Fitting a helical minibinder to an open beta sheet

The face of a beta sheet poses an awkward chemical problem for a binder. At this site on 3-hydroxyacyl-CoA dehydrogenase from Microbacteriaceae, small nonpolar alanines and valines lie among arginines, histidines and a glutamate. A binder has to cover the greasy surface without stranding polar groups away from water.

Target sequence: MPDPRPLVTNLARCVIEILAGARDIEQIARWVSDEVYRHLLKRCVLATRARSARSASAPRPTFSVGAVRLTEPDAGVVEAVVVMHGRARSRAVAIRLEAMGARWRATAIHVL

Starting minibinder, 87 residues: MSLFEKLKELKKEAKNIKKGDAKEAFKLSKKLQDIFFFAMNGNGDDDDDDDDDDLSAEYKSLSKEEKDDMLDMLFDLFFDIFRFLSS

This is the structural model for those sequences.
């Protein structure tokens, strides 16, 4: 199995950018389950409505990866929390990966 | 209030979040994220403010074992929130 750490850190960054309107969800669609995809789309719609109500633009957010913790609760299952540090706040993204053949797929993602 | 006292209070708060209360779970996650930001990525070195409640200075004064224990508590709480939300 490939190393899950680069995947969870990349997914966390991408998800934050997607919710900010700065990245297309299709760029990570192959890495997520249908349930996660629908969840993120719903969050994108809500985030877009909030930005429109504020008349805010959607610049690409500037976050760096901070602390990461991974656990393996079962064979072929990884749970991770990625803390991202931005200019004004930190964000935690929680991710569950499950093995699908020889690759990882995200079956849960929550921006905490 | 000290960092360990803040975390003890948050652990008590987490035990009370179980009744499908996603709003309280996200409020707790926000408090945890603030601790990460102000203690571990804080601006105490770059700002003019000297404050007795400076979380960055308090965190830096901890022993390695205390820092490891604090990070373990913080991540355990994040994982608890994650499992609550992934029901």
């Amino acid at each position: 199995m490939p190393d899950p750490r680069p995947l969870v850190t990349n997914l966390a960054r991408c998800v934050i950018e997607i919710l900010a309107g700065a990245r297309d969800i299709e760029q990570i669609a192959r890495w997520v389950s249908d349930e996660v995809y629908r969840h993120l789309l719903k969050r994108c719609v809500l985030a877009t409505r909030a930005r429109s109500a504020r008349s805010a633009s959607a610049p690409r957010p500037t976050f760096s990866v901070g602390a990461v913790r991974l656990t393996e609760p079962d064979a072929g299952v990884v749970e991770a929390v990625v803390v991202m540090h931005g200019r004004a706040r930190s964000r935690a993204v929680a991710i569950r990966l499950e093995a699908m053949g020889a690759r990882w797929r995200a079956t849960a993602i929550h921006v905490l | 209030m000290s960092l360990f006292e803040k975390l003890k209070e948050l652990k008590k708060e987490a035990k009370n979040i179980k009744k499908g209360d996603a709003k309280e779970a996200f409020k707790l996650s926000k408090k945890l994220q603030d601790i990460f930001f102000f203690a571990m990525n804080g601006n105490g070195d770059d700002d003019d403010d000297d404050d007795d409640d400076d979380l960055s200075a308090e965190y830096k004064s901890l022993s390695k074992e205390e820092k490891d224990d604090m990070l373990d508590m913080l991540f355990d709480l994040f994982f608890d929130i994650f499992r609550f939300l992934s029901s």

The binder meets the site with two helices. Helix 2 presents F26, S29, Q33, F36, F37 and N41, while helix 4 presents D72, F75, F78, F79, F82, R83 and L85. Each round edits the best binder so far, called the current lead. Every structure and outcome here is computed, not measured.

Round 1. Do S29A and L62F bring about stronger binding than the starting design has?

Prediction: Yes, binding strengthens, and both edits carry forward. On helix 2, A29 rests against target L112 as the serine did, and binder Q33 and I81 gain packing against that leucine. Alanine plausibly suits both the helix and its nonpolar neighbor. Loop residue 62 has no lasting target contact before or after, but the credit cannot be divided.

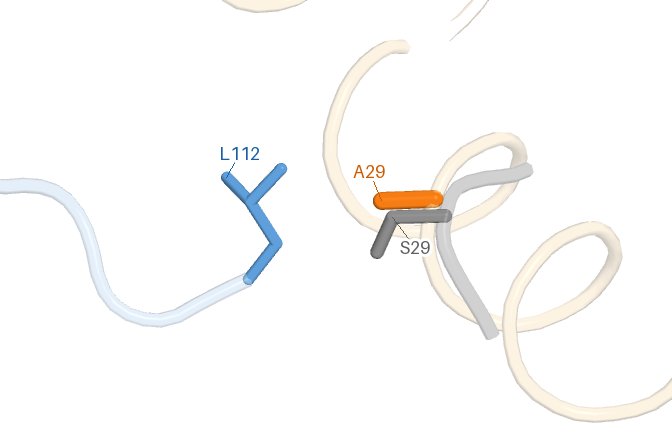
S29A beside target L112, with the old side chain gray, the new one orange and the target blue. Dashes in these pictures mark polar contacts in a single prediction; only those that persist from model to model count as bonds in the text.

Round 2. What is the call on A29R with D72Q: keep, cut or indifferent?

Prediction: Cut; binding worsens greatly. R29 leaves target L112 and only grazes H110. On helix 4, Q72 trades a salt bridge with target R69 for a hydrogen bond and packing. The binder shifts, and its Q33 loses a hydrogen bond to the backbone of target A92. Either the bulky new charge or the lost ion pair could be responsible.

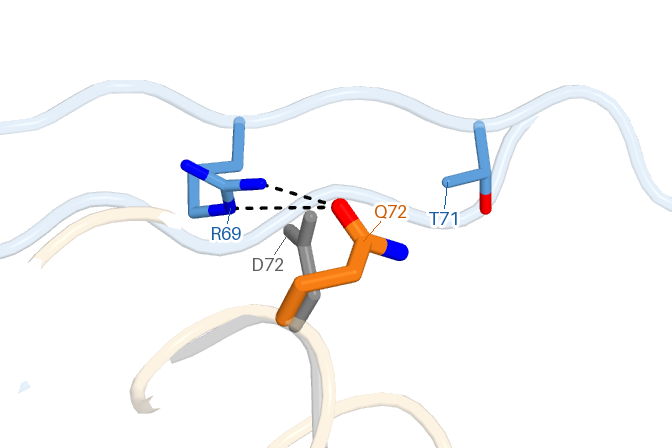
D72Q near target R69 and T71, with the old binder laid onto the new pose.

Round 3. Q33W with F79I: keep or toss, binding-wise?

Prediction: Toss; binding is far worse. The variant cannot be placed reliably, so only the old contacts offer clues. Binder Q33 lies along target S90, R91 and A92, and tryptophan probably cannot copy its backbone hydrogen bond. Isoleucine also lacks the reach of binder F79, which spans target R69, T71, E79, A80 and V81.

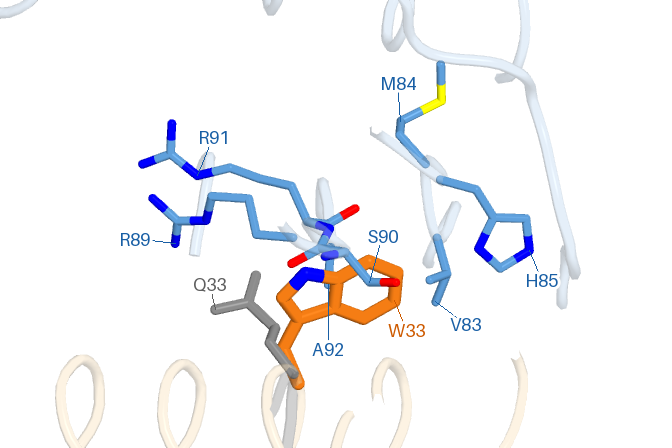
Q33W laid onto the earlier pose, near target S90, R91 and A92.

Round 4. How does the F37Y and F82V variant bind compared with the current lead?

Prediction: It binds much more weakly. Binder F37 covers target R87 through S90, whereas Y37, in a shifted pose, meets only R89. Binder F82 reaches target E79, A94, I95, R96, A108 and H110, and V82 retains just H110. Valine seems too small for that patch, though the tyrosine hydroxyl may also cost something.

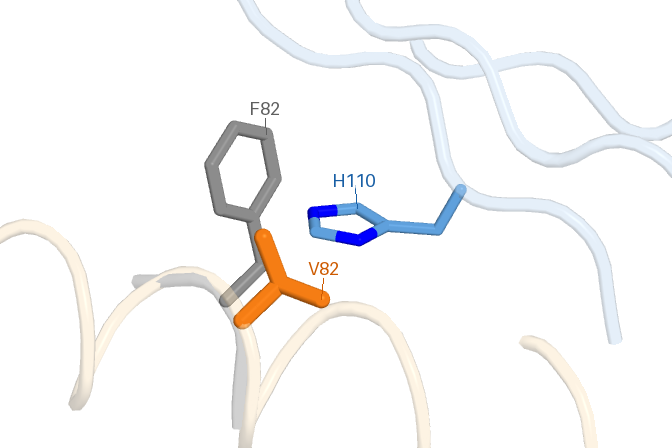
F82V beside target H110, with the old binder laid onto the new pose.

Round 5. Do F75H and I81T bring about stronger binding?

Prediction: No, binding weakens sharply. Binder F75 covers target A67, V68, R69, V81 and V83. With histidine there, the binder moves, and H75 hydrogen bonds to target T71 and the E79 backbone, where binder F79 used to sit. T81 loses the isoleucine's contact with target L112. Both edits add polarity where nonpolar packing appears to serve better.

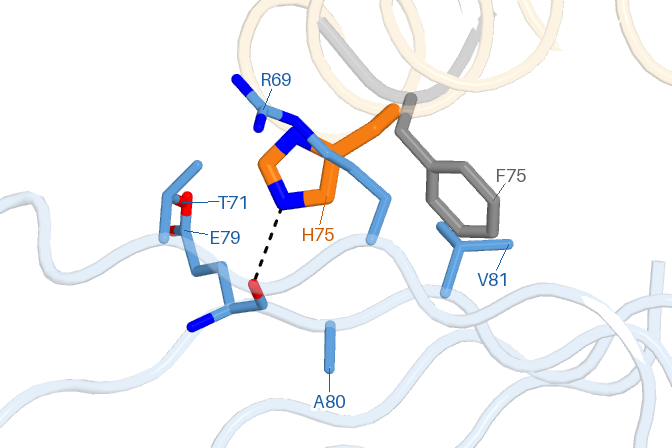
F75H near target R69, T71, E79 and V81, with the old binder laid onto the new pose.

Round 6. What is the call on F79A with S86L: keep, cut or indifferent?

Prediction: Cut; binding is much worse, and no dependable pose emerges. Alanine removes the binder ring that lies across target R69, T71 and V81. Binder S86 only brushes target R96 and H110, so the missing ring is the likelier cause, although the edits are not tested apart.

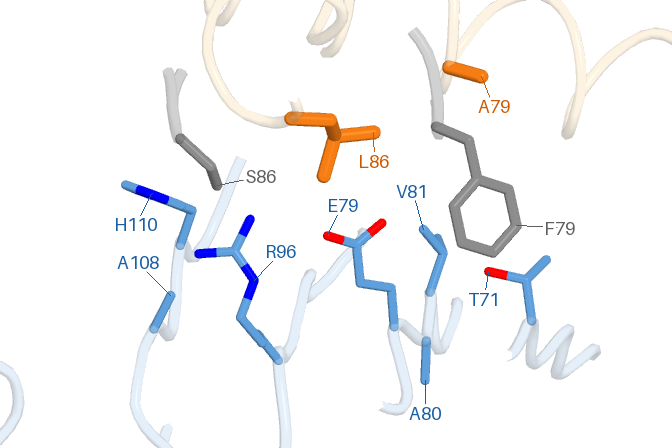
F79A and S86L laid onto the earlier pose, near target T71, V81, R96 and H110.

Round 7. Q33Y with F75Y: keep or toss?

Prediction: Toss; binding falls steeply, leaving the binder's position uncertain. Y33 replaces the amide that bonds to the backbone of target A92. Y75 keeps its ring but adds a hydroxyl, which might lack a partner near target V81 and V83.

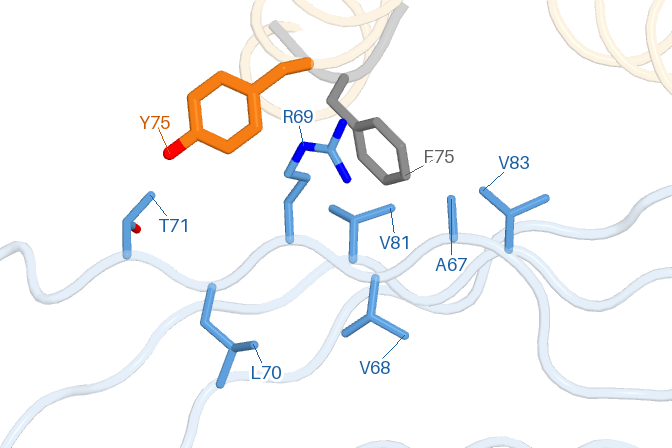
F75Y laid onto the earlier pose, near target A67, R69, V81 and V83.

Round 8. How does the Q33E and F37Q variant compare with the current lead?

Prediction: It binds far more weakly, with no trustworthy arrangement to inspect. Glutamate is shaped like glutamine, but its charged side chain cannot donate a hydrogen bond, which may matter at the backbone of target A92. F37Q meanwhile takes a broad ring away from the target loop of R87, A88 and R89.

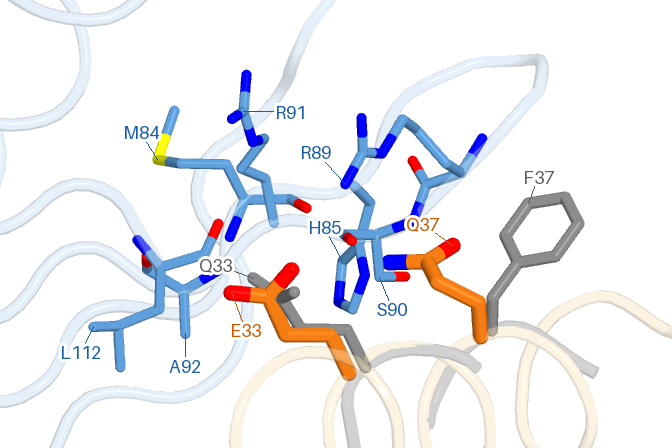
Q33E and F37Q laid onto the earlier pose, near target H85, R89, S90 and A92.

Round 9. Do A29K and F78K strengthen binding?

Prediction: No, it weakens greatly, and the binder finds no convincing seat. In the current lead, A29 touches target L112, and F78 rests on target V81 and A92. These partners are all nonpolar, so a lysine would presumably shed water with no opposite charge to compensate.

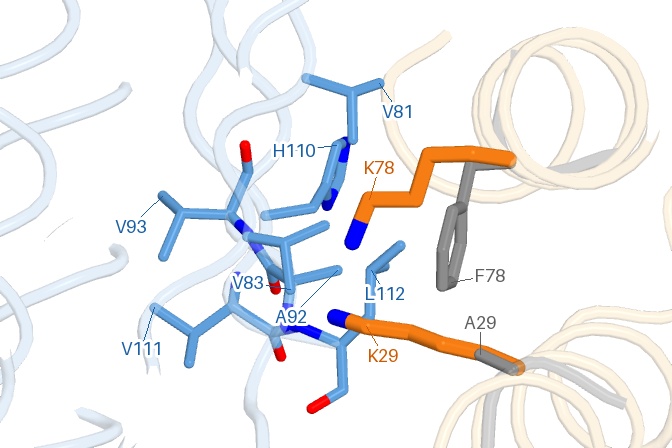
F78K and A29K laid onto the earlier pose, near target V81, A92 and L112.

Round 10. What is the call on Q33F with F78R: keep, cut or indifferent?

Prediction: Cut; binding deteriorates badly. The new contacts are too uncertain to read. Still, the F33 side chain cannot hydrogen bond to target A92, and R78 would bring a charge to the nonpolar surface around target V81. Either mismatch could explain the loss.

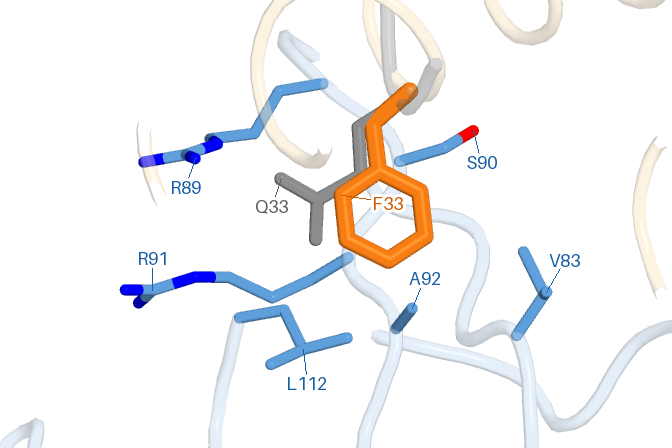
Q33F laid onto the earlier pose, near target S90, R91, A92 and L112.

Round 11. F75Q with F82R: keep or toss, binding-wise?

Prediction: Toss; binding is far poorer, and the complex has no reliable geometry. Helix 4 gives up the ring over target A67 and V83 and the ring over target A94 and A108. Flexible polar side chains are probably poor substitutes, even with target E79 nearby as a possible partner for arginine.

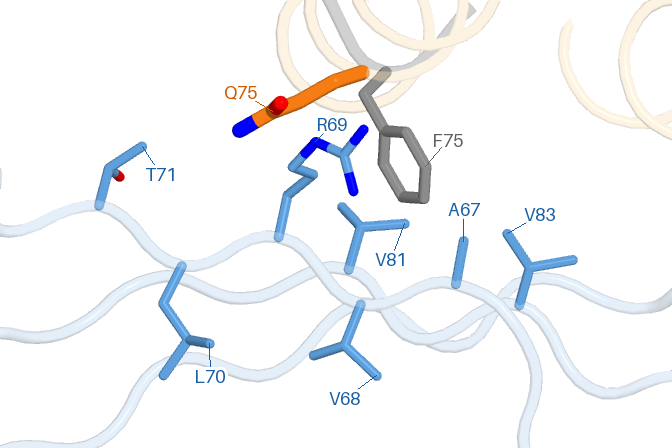
F75Q laid onto the earlier pose, near target A67, R69, V81 and V83.

Round 12. How does the A29I and F75L variant bind compared with the current lead?

Prediction: It binds much more weakly, and its placement is doubtful. Both edits stay nonpolar, so greasiness alone seems insufficient. Branched isoleucine may crowd target L112, while leucine may cover target A67, V68 and R69 less well than a flat ring.

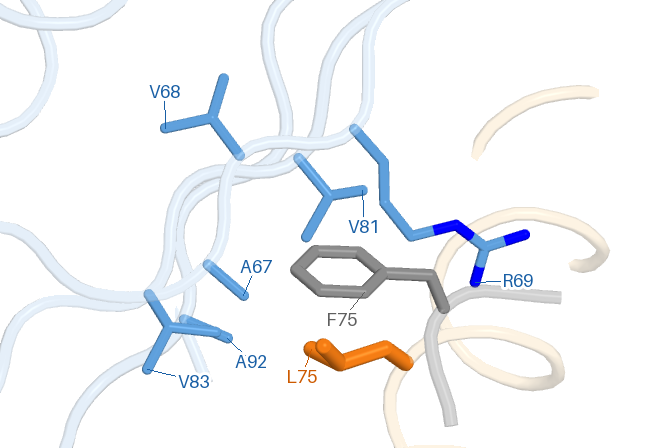
F75L with target A67, V68, R69, V81 and V83.

Round 13. Do Q33H and F78Q bring about stronger binding?

Prediction: No, binding drops a long way, with no clear pose. Histidine can form hydrogen bonds but may not reach the backbone of target A92 as glutamine does. Q78 is uncharged, yet like lysine and arginine it would offer a polar tip to nonpolar target V81 and A92.

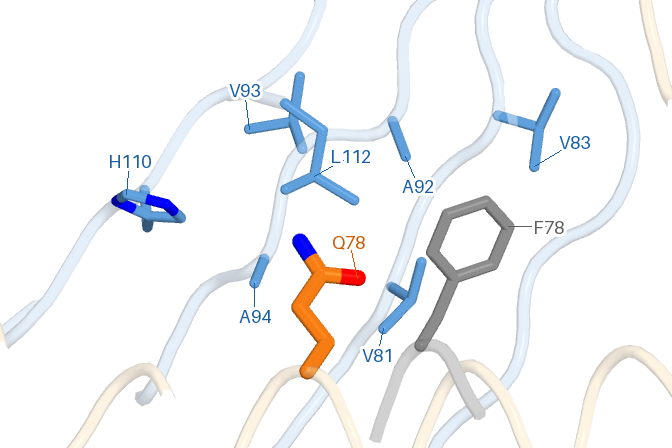
F78Q with target V81, V83, A92 and L112.

Round 14. What is the call on F36W with F82I: keep, cut or indifferent?

Prediction: Cut; binding worsens severely. The binder slides, and W36 lies on target S90, R91 and A92 instead of the A67, V83 and H85 covered by phenylalanine. Like valine earlier, I82 holds only target H110. This suggests that branched side chains cannot fill in for that ring, though the larger tryptophan may also drive the shift.

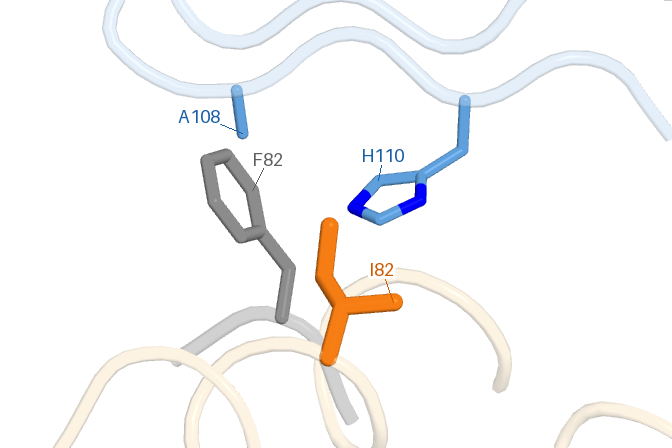
F82I near target A108 and H110, with the old binder laid onto the new pose.

Round 15. F75M with L85M: keep or toss?

Prediction: Toss; binding is much weaker. M75 retains the ring's partners except target V68, and M85 adds target L112 to its contact with H110. Elsewhere, binder L71 gains target A67, but binder F26 loses target L112, and binder Q33 loses packing with target R91 and A92. Helix 2 may be less well seated, though these mixed changes do not fully explain so large a drop.

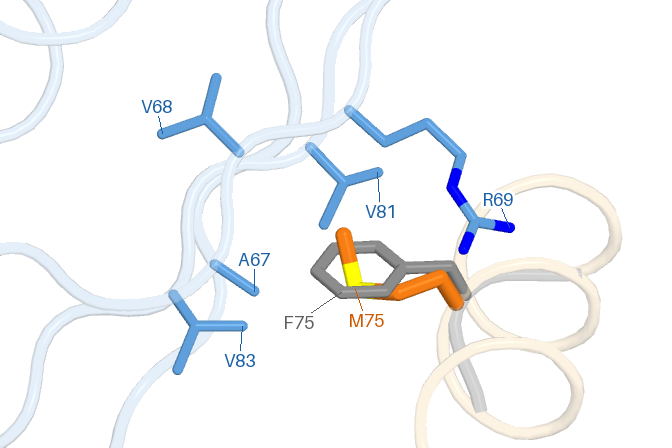
F75M with target A67, V68, R69, V81 and V83.

Round 16. How does the N41Y and L74M variant compare with the current lead?

Prediction: It binds more tightly, and both edits carry forward. On helix 2, N41 touches only target H85. Y41 keeps that contact, reaches target G66 and hydrogen bonds to the A67 backbone, while binder F37 also gains target H85. The larger ring plausibly extends the covered surface. Residue 74, on helix 4, makes no persistent target contact in either form, but could help indirectly.

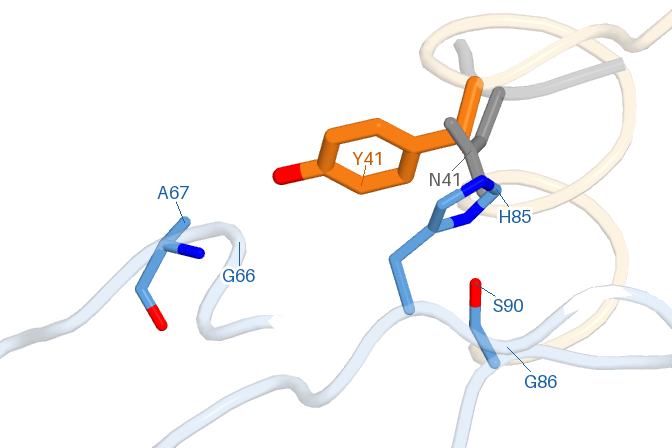
N41Y with target G66, A67 and H85.

Round 17. Do M70F and S86N bring about stronger binding?

Prediction: Yes, binding strengthens, and both helix 4 edits are kept. Where S86 merely skims target H110, N86 forms a hydrogen bond to it, perhaps because the amide reaches farther than a hydroxyl. Binder residue 70 has no stable target contact before or after, and its share of the gain is unknown.

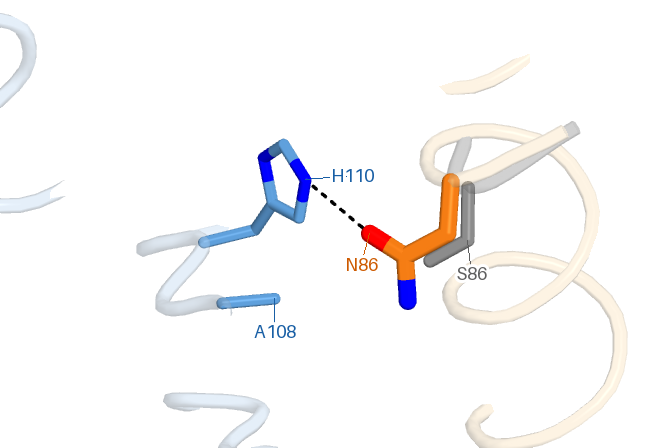
S86N with target A108 and H110.

The best design overall carries S29A, N41Y, L62F, M70F, L74M and S86N, and is predicted to bind far better than the start.

Final sequence: MSLFEKLKELKKEAKNIKKGDAKEAFKLAKKLQDIFFFAMYGNGDDDDDDDDDDLSAEYKSFSKEEKDDFLDMMFDLFFDIFRFLNS

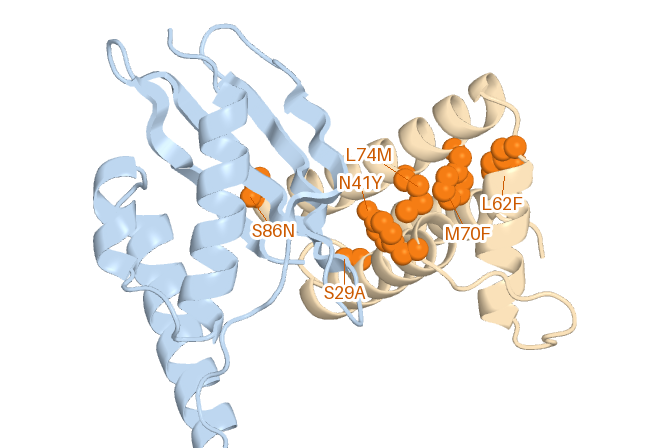
The final complex, with the target pale blue, the binder pale orange and side chains that differ from the start as orange spheres.

The predictions favor a binder that lays phenylalanines across this sheet. F75, F78 and F79 surround target V81, F82 covers the patch around target A94 and H110, F36 meets target A67 and V83, and F37 lies along the target loop at R87. Every variant replacing one of these rings fares far worse, although paired edits leave the individual costs unresolved.

Polar side chains are favored where they have a definite partner. Binder Q33 bonds to the backbone of target A92, binder D72 and R83 form salt bridges with target R69 and E79 respectively, and binder N86 bonds to target H110, beside the packing of binder L85. Around target L112, the preferred arrangement is a small A29 alongside nonpolar F26 and I81. Binder position 41 suits a tyrosine against target H85, though its contacts with target G66 and A67 do not persist in the final model.

The predictions argue against bulk or charge at binder position 29, replacing Q33, and making the interface phenylalanines smaller, larger or more polar. They favor keeping that aromatic core intact and refining the contacts around its edge.